# A small helical binder for a DUF2190 domain-containing protein

How do you grip a surface where greasy side chains lie among exposed backbone and charged groups? A binder must cover the hydrocarbon without stranding a polar group or crowding like charges. That was the problem posed by this site on a DUF2190 domain-containing protein.

The target sequence: MTTPILTKAFRAGEKISGFLIVKANEDGTVGLAKAKTDKILGAANAVGAESGDMLDIDQAGWSEVRCGANVAFGDLLTSDANSCAVVAAAGDRILGVAIKDGAAGDVIPFRVM

The starting binder, 63 residues in three helices: MSPKEMVELAKKVAKNMLKNGMITKEEYEEALKEIEEAEKTTSPTTTTTRVRNILKRMFKKVL

Folding the sequences together gives this model.
């Protein structure tokens, strides 16, 4: 049995620009991830969301994310303070895996695990 | 992503997890063996599915 690609909608608790990493807030909304320890849910698509709008987050499959530093194919990713992807270390919450090299400011594809 | 690209990704992920201290050398070697076995299948869909499942197991260990 294969695992289907899962997409879930969440209400944005703040304005979320495209390709930024989002976290679960305690009130059930999503917000911008600001730290490696946040409960990372995924990355916003190119459209993002205004505060109060619904935002679709892929729970499996591919998405795109803005890099906060250099990353390489196969790197495990987490969030920096700007909701951008950086290379994860042990203990970090994991966004997914880079499937393309990227430099700071680039938007790259990544695989959600 | 093609089956070949999935295999390459999985090998890189395992290596990076080892390098970053997320898995042990024994876990890395086991992951490589499983990836190589999946690579030998004659079905691209089976290879991709097996590799995806290997990745999911590795991520469960580090989460």
């Amino acid at each position: 049995m294969t695992t289907p690609i899962l997409t879930k909608a969440f209400r944005a608790g703040e304005k979320i620009s495209g390709f930024l990493i989002v976290k679960a807030n305690e009130d059930g909304t999503v917000g911008l991830a600001k730290a490696k320890t946040d409960k990372i849910l995924g990355a916003a698509n190119a459209v993002g969301a205004e505060s109060g709008d619904m935002l679709d987050i892929d729970q499996a499959g591919w998405s795109e994310v803005r890099c906060g530093a250099n990353v390489a194919f196969g790197d495990l990713l987490t969030s920096d303070a700007n909701s951008c992807a950086v290379v994860a270390a042990a203990g970090d919450r994991i966004l997914g895996v880079a499937i393309k090299d990227g430099a700071a400011g680039d938007v790259i594809p990544f695989r959600v695990m | 992503m093609s089956p070949k690209e999935m295999v390459e990704l999985a090998k890189k992920v395992a290596k990076n997890m080892l390098k970053n201290g997320m898995i042990t050398k024994e876990e890395y070697e086991e992951a490589l063996k499983e990836i190589e076995e999946a690579e030998k299948t004659t079905s691209p869909t089976t290879t991709t599915t097996r590799v995806r499942n290997i990745l999911k197991r590795m991520f469960k260990k580090v989460l």

Every structure and binding outcome here came from computation, and none was measured.

The target offered Trp62, Phe73, Leu76, Ile94, Val97, Ile99 and Met113 for packing, an alanine loop from Ala88 to Ala90, and the charges of Asp75 and Arg111. The binder met it mainly with helices 1 and 3. Each mutant was built on the best design so far and compared with it, and all substitutions were in the binder.

## The end of helix 3

The first mutant had tyrosine in place of Thr45, isoleucine in place of Val62 and glutamine in place of Leu63, and it ranked higher. Ile62 just reached the target's Leu76 and Ile94, while Gln63 touched Ile94 more lightly than leucine had. Position 45 made no lasting contact either way. Such small shifts did not explain the gain, but all three substitutions were kept.

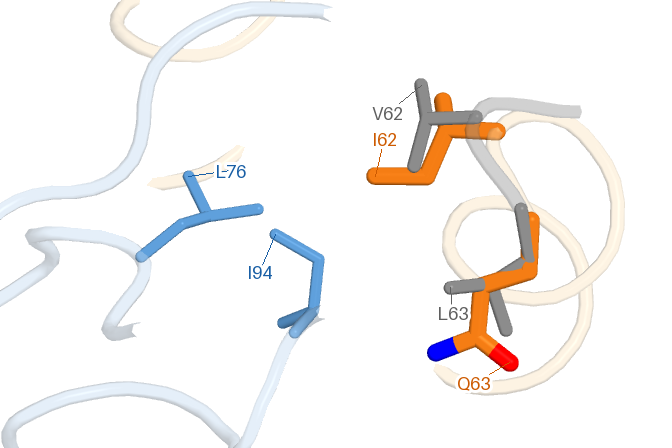
Glutamine in place of Leu63 and isoleucine in place of Val62 by target Leu76 and Ile94, with old side chains gray, new ones orange and target residues blue. The close-ups each come from a single predicted structure, whose polar contacts are dashed; the text goes by what most predictions agree on, which may be fewer bonds.

With arginine in place of Lys56, tyrosine in place of Phe59 and lysine in place of Ile62, computed binding went down. Tyr59 hydrogen-bonded to the backbone of target Ile94 but gave up phenylalanine's packing against Leu76 and Val97. Position 56 lost its hydrogen bond to the target's Thr3, and Lys62 found no partner. Perhaps the new bond could not repay these losses.

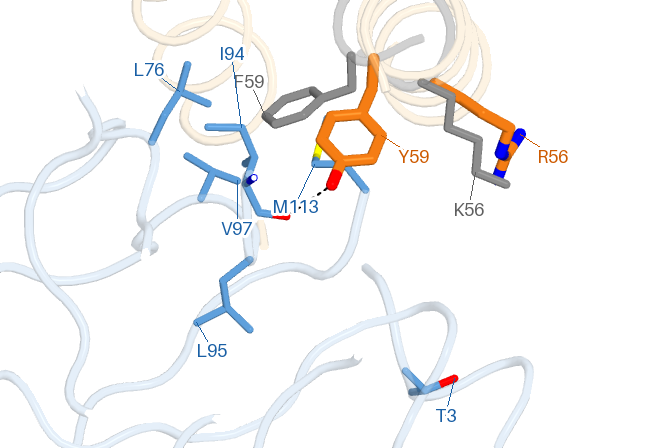
Tyrosine in place of Phe59 and arginine in place of Lys56, with target Thr3, Leu76, Ile94, Val97 and Met113.

## Beside the alanine loop

Next came alanine in place of Asn20 and arginine in place of Thr49, and the predicted effect was positive. Asparagine had only grazed the target's Ala88 and Ala90, and alanine still grazed Ala90. Position 49 had no steady partner before or after. Alanine favors helices, which may have helped, though the contacts offered no explanation. Both substitutions were carried forward.

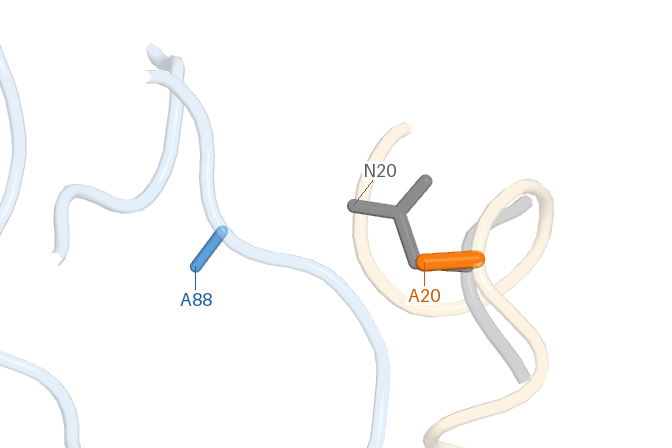
Alanine in place of Asn20, with target Ala88.

## Around the target's Arg111 and Met113

A mutant with arginine in place of Lys25, glutamate in place of Thr46, aspartate in place of Arg52 and valine in place of Phe59 scored above the best design so far. Arg52 had put a positive charge beside the target's Arg111, whereas Asp52 formed a salt bridge with it. Val59 kept target Ile94 and Met113 but released Leu76 and Val97. Positions 25 and 46 stayed off the interface. Turning repulsion into attraction was a plausible cause, though never isolated, and all four substitutions were kept.

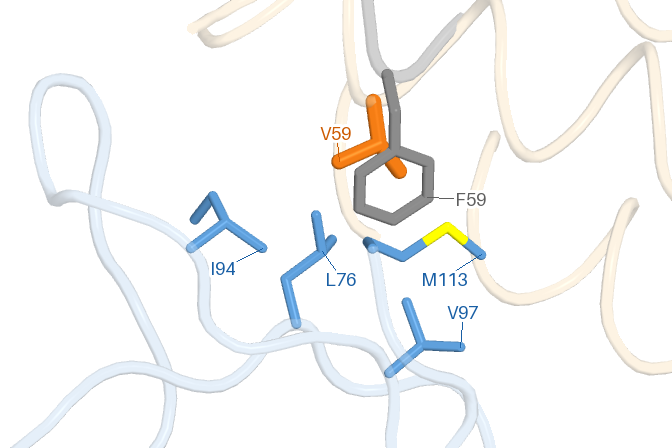
Valine in place of Phe59, with target Leu76, Ile94, Val97 and Met113.

Valine in place of Leu9, together with glutamate in place of Leu55, was expected to reduce affinity sharply. Leu9 had spanned the target's Phe73, Val97 and Ile99, and the shorter valine reached only Phe73. Glu55 gained a salt bridge to target Arg111 but brought a charge against Met113. A new salt bridge, then, was no guarantee.

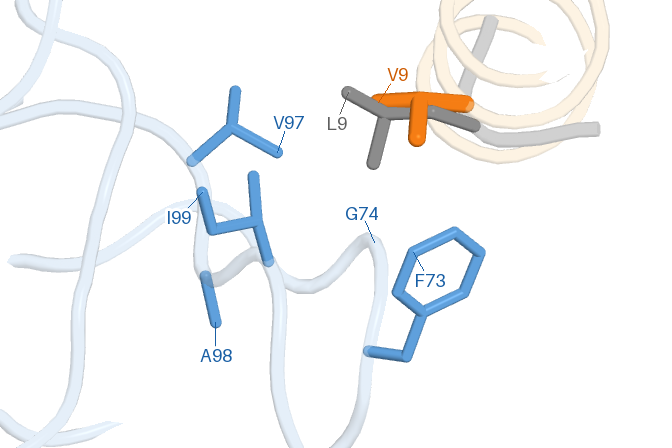
Valine in place of Leu9, with target Phe73, Val97 and Ile99.

## The edges of the site

Computed binding fell steeply with lysine in place of Met17, asparagine in place of Gly21 and asparagine in place of Gln63. Lys17 still lay against the target's Leu76, but now carried a charge toward that nonpolar residue. Asn21 lost glycine's light touch on target Ala90, and the shorter amide at 63 no longer reached Ile94. Any of these could have contributed.

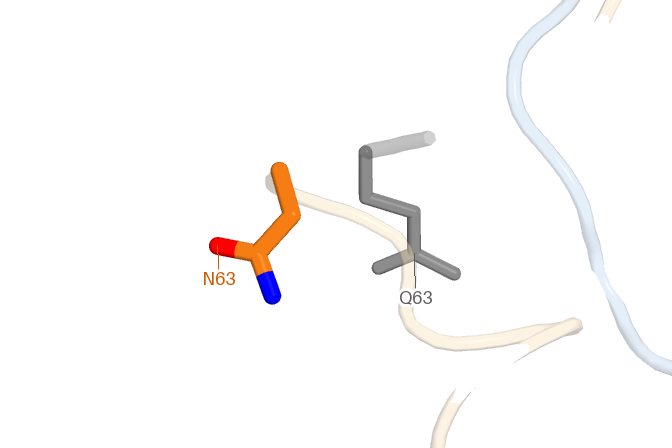
Asparagine in place of Gln63, with the old binder laid onto the new pose and no target residue near enough to draw.

Then came arginine in place of Leu9, tyrosine in place of Gly21, tyrosine in place of Met22 and proline in place of Asp52, which ranked far lower. No reliable binding geometry emerged, so the new contacts were unknown. On chemical grounds, arginine suited a greasy patch poorly, and proline would both strain helix 3 and remove the salt bridge.

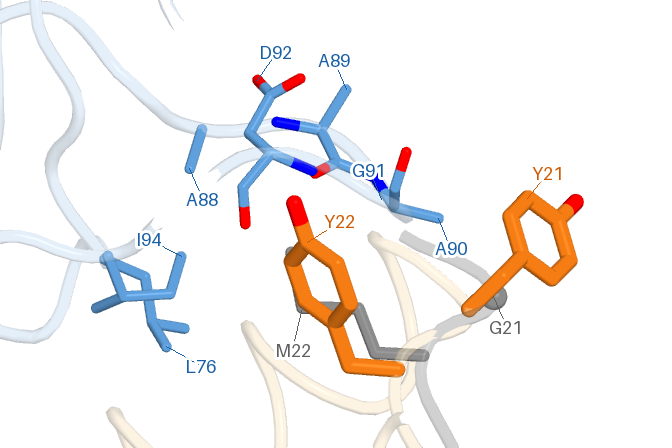
Tyrosines in place of Met22 and Gly21, laid onto the earlier design's pose near target Leu76 and Ala88 to Asp92.

Aspartate in place of Glu27 and alanine in place of Val51 left computed binding essentially unchanged. Neither position held on to the target before or after, which fitted the result. The pair was not kept.

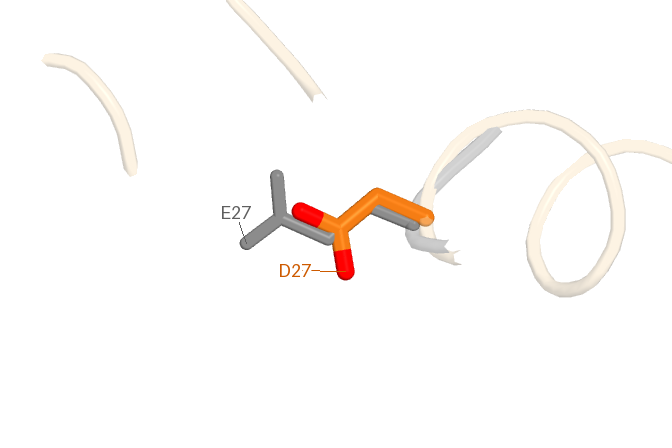
Aspartate in place of Glu27, with no target residue close enough to show.

## Opposite the target's Asp75

The predicted effect was strongly negative for valine in place of Glu8, aspartate in place of Asn16 and arginine in place of Gln63. Asn16 had hydrogen-bonded to the target's Asp75 and to the backbone of Gly74. Aspartate has nearly the same shape, but its side chain cannot donate those bonds, and it set like charges together. Val8 stayed on target Phe73, Arg63 bonded to the backbone of Met113, and binder Lys12 paired with Asp75, apparently without compensating.

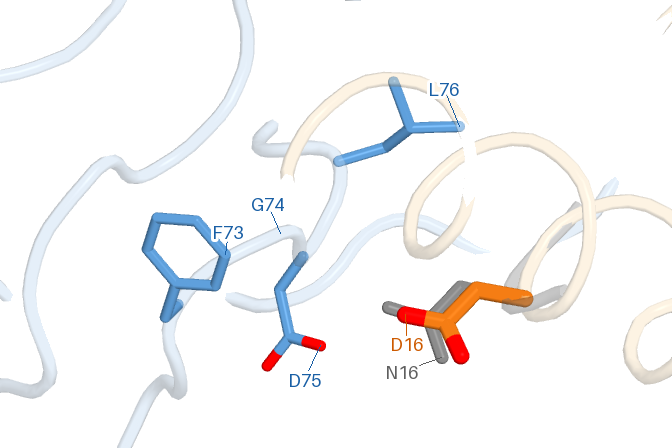
Aspartate in place of Asn16, with target Phe73, Gly74, Asp75 and Leu76.

## The packing face of helix 3

A mutant carrying serine in place of Thr24, glutamate in place of Thr42 and methionine in place of Leu55 ranked about level and was not adopted. Methionine, also nonpolar, packed against the target's Met113 as leucine had. The two loop positions remained without steady partners.

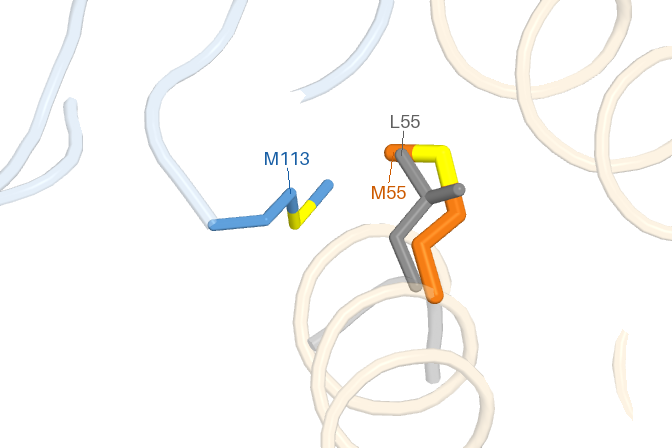
Methionine in place of Leu55, with target Met113.

Asparagine in place of Ala20, aspartate in place of Glu27 and methionine in place of Val59 scored below the best design so far. Asn20 brushed target Ala88 again, and Asp27 touched nothing steadily. Met59 recovered the target's Leu76 and Val97, but the binder's Met6, Leu55 and Gln63 lost their packing on Trp62, Met113 and Ile94, respectively. The longer side chain may have shifted the fit, although the return of Asn20 could also have mattered.

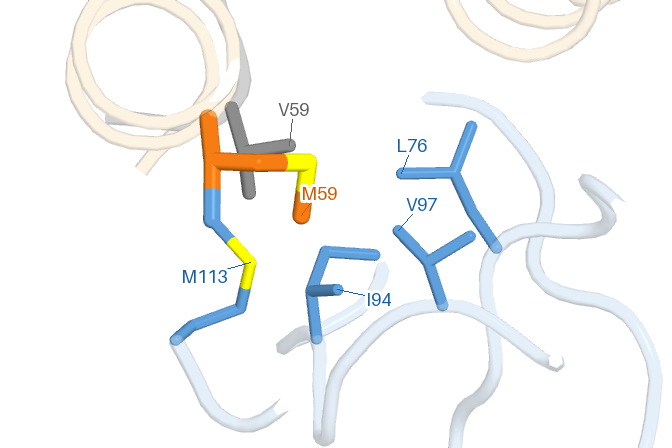
Methionine in place of Val59, with target Leu76, Ile94, Val97 and Met113.

## Helix 1 and its flanking loops

With phenylalanine in place of Met1, valine in place of Glu8 and isoleucine in place of Leu55, computed binding went down a long way. Phe1 traded the target's Trp62 for Phe73, which Val8 only skimmed. Ile55 still met target Met113, but binder Met6 left Trp62 and Leu9 left Val97. Helix 1 seemed less well seated.

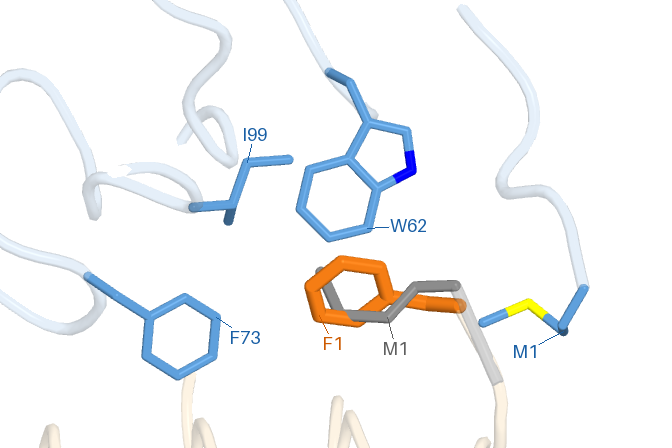
Phenylalanine in place of the binder's Met1, with target Met1, Trp62, Phe73 and Ile99.

Phenylalanine in place of Leu9, tryptophan in place of Val13, phenylalanine in place of Gly21 and tryptophan in place of Gln63 ranked much lower. The complex could not be modelled with confidence. Val13 had sat against the target's Gly74 and Val97, so large rings there and at position 9 may simply have lacked room.

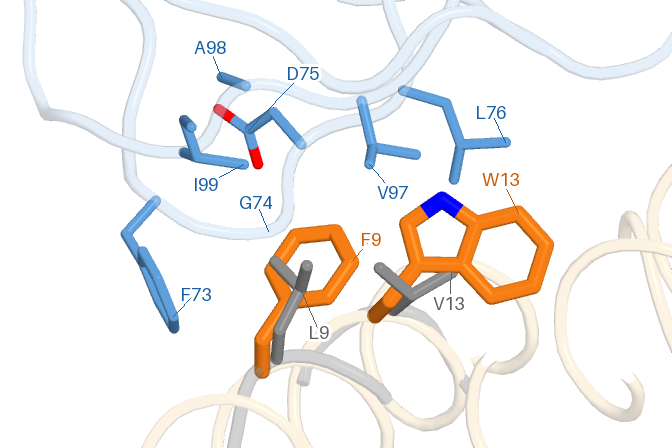
Phenylalanine in place of Leu9 and tryptophan in place of Val13, laid onto the earlier design's pose by target Phe73, Gly74, Val97 and Ile99.

A mutant with threonine in place of Leu9, tyrosine in place of Asn16 and arginine in place of Lys56 scored far below the best design so far. Its placement was also uncertain. It had given up both the leucine on the target's Phe73 patch and the amide facing Asp75, while keeping a positive charge at 56, previously near Arg111.

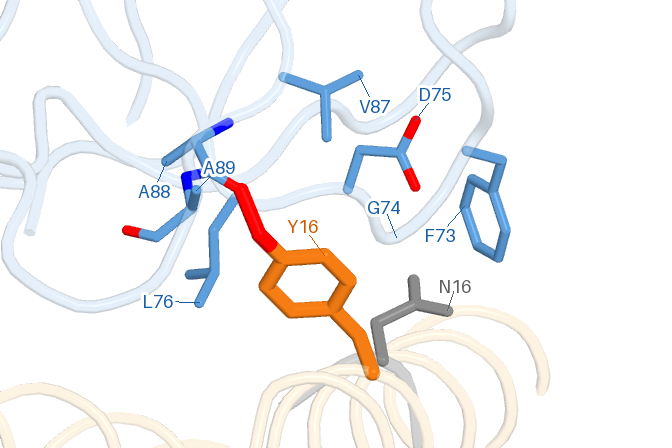
Tyrosine in place of Asn16, with target Gly74, Asp75, Leu76 and Ala88.

Leucine in place of Met1, glutamine in place of Lys12, phenylalanine in place of Gly21 and phenylalanine in place of Asp52 were together expected to reduce affinity greatly. Leu1 lost the target's Trp62, Gln12 added packing on Phe73, and Phe21 found no partner. Phe52 leaned on target Arg111 and Met113, probably a poor exchange for the salt bridge.

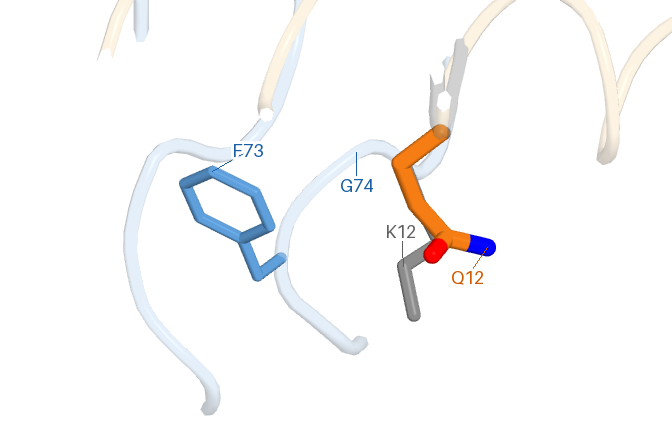
Glutamine in place of Lys12, with target Phe73 and Gly74.

For tyrosine in place of Asn16, tyrosine in place of Met22 and threonine in place of Ile62, the predicted effect was heavily negative. The tyrosines hydrogen-bonded to the target's backbone at Ala88, Ala89 and Gly91, and Tyr16 and Thr62 packed against Leu76. But the bonds to target Gly74 and Asp75 were gone, and binder Met17 left Leu76. The original pairings seemed to be worth more than their replacements.

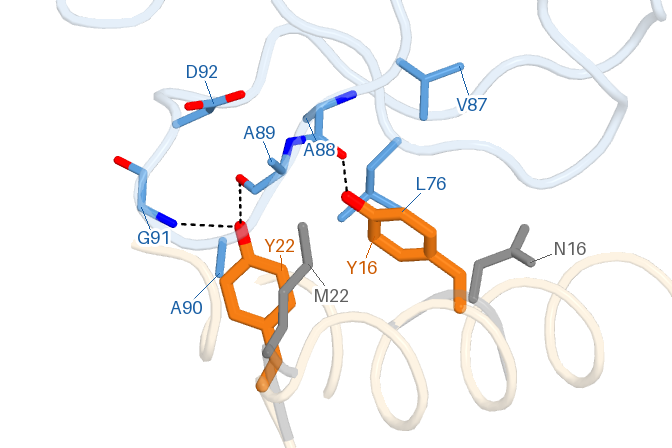
Tyrosines in place of Met22 and Asn16, with target Leu76 and Val87 to Asp92.

## What the site asked for

The best design overall was the fourth mutant, which combined Ala20, Arg25, Tyr45, Glu46, Arg49, Asp52, Val59, Ile62 and Gln63. It ranked far higher than the start, with a confidently predicted interface.

Its sequence: MSPKEMVELAKKVAKNMLKAGMITREEYEEALKEIEEAEKTTSPYETTRRVDNILKRMVKKIQ

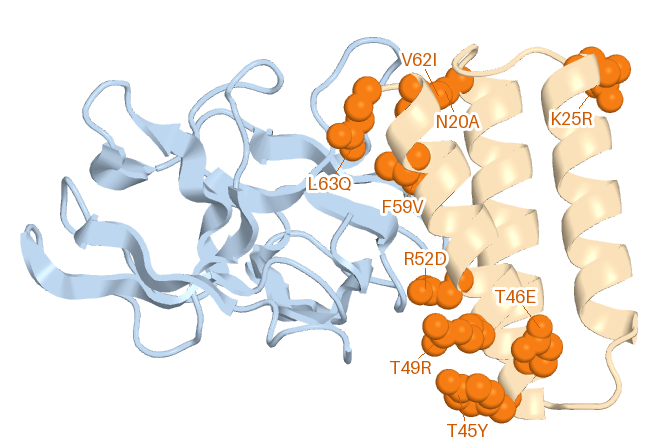
The whole final complex, with the target pale blue, the binder pale orange and side chains that differ from the start as orange spheres.

Because substitutions always came in groups, each lesson remained an inference. Along helix 1, the predictions favored medium-sized nonpolar side chains: Leu9 across the target's Phe73, Val97 and Ile99, Val13 against Gly74 and Val97, and Met17 on Leu76. They also favored the amide of Asn16 facing target Gly74 and Asp75. In the flanking loops, Met1 covered target Trp62 and Ile99, and Met22 covered the alanine loop.

On helix 3, the predictions favored aspartate at 52 opposite the target's Arg111, leucine or methionine at 55 on Met113, and a compact valine at 59 against Ile94 and Met113. They counted against mutants that put charges on the greasy patches, an acid beside target Asp75 or large rings along helix 1. Every mutant that replaced the binder's Leu9, Asn16 or Gly21 ranked far lower, so the predictions favored leaving those three alone.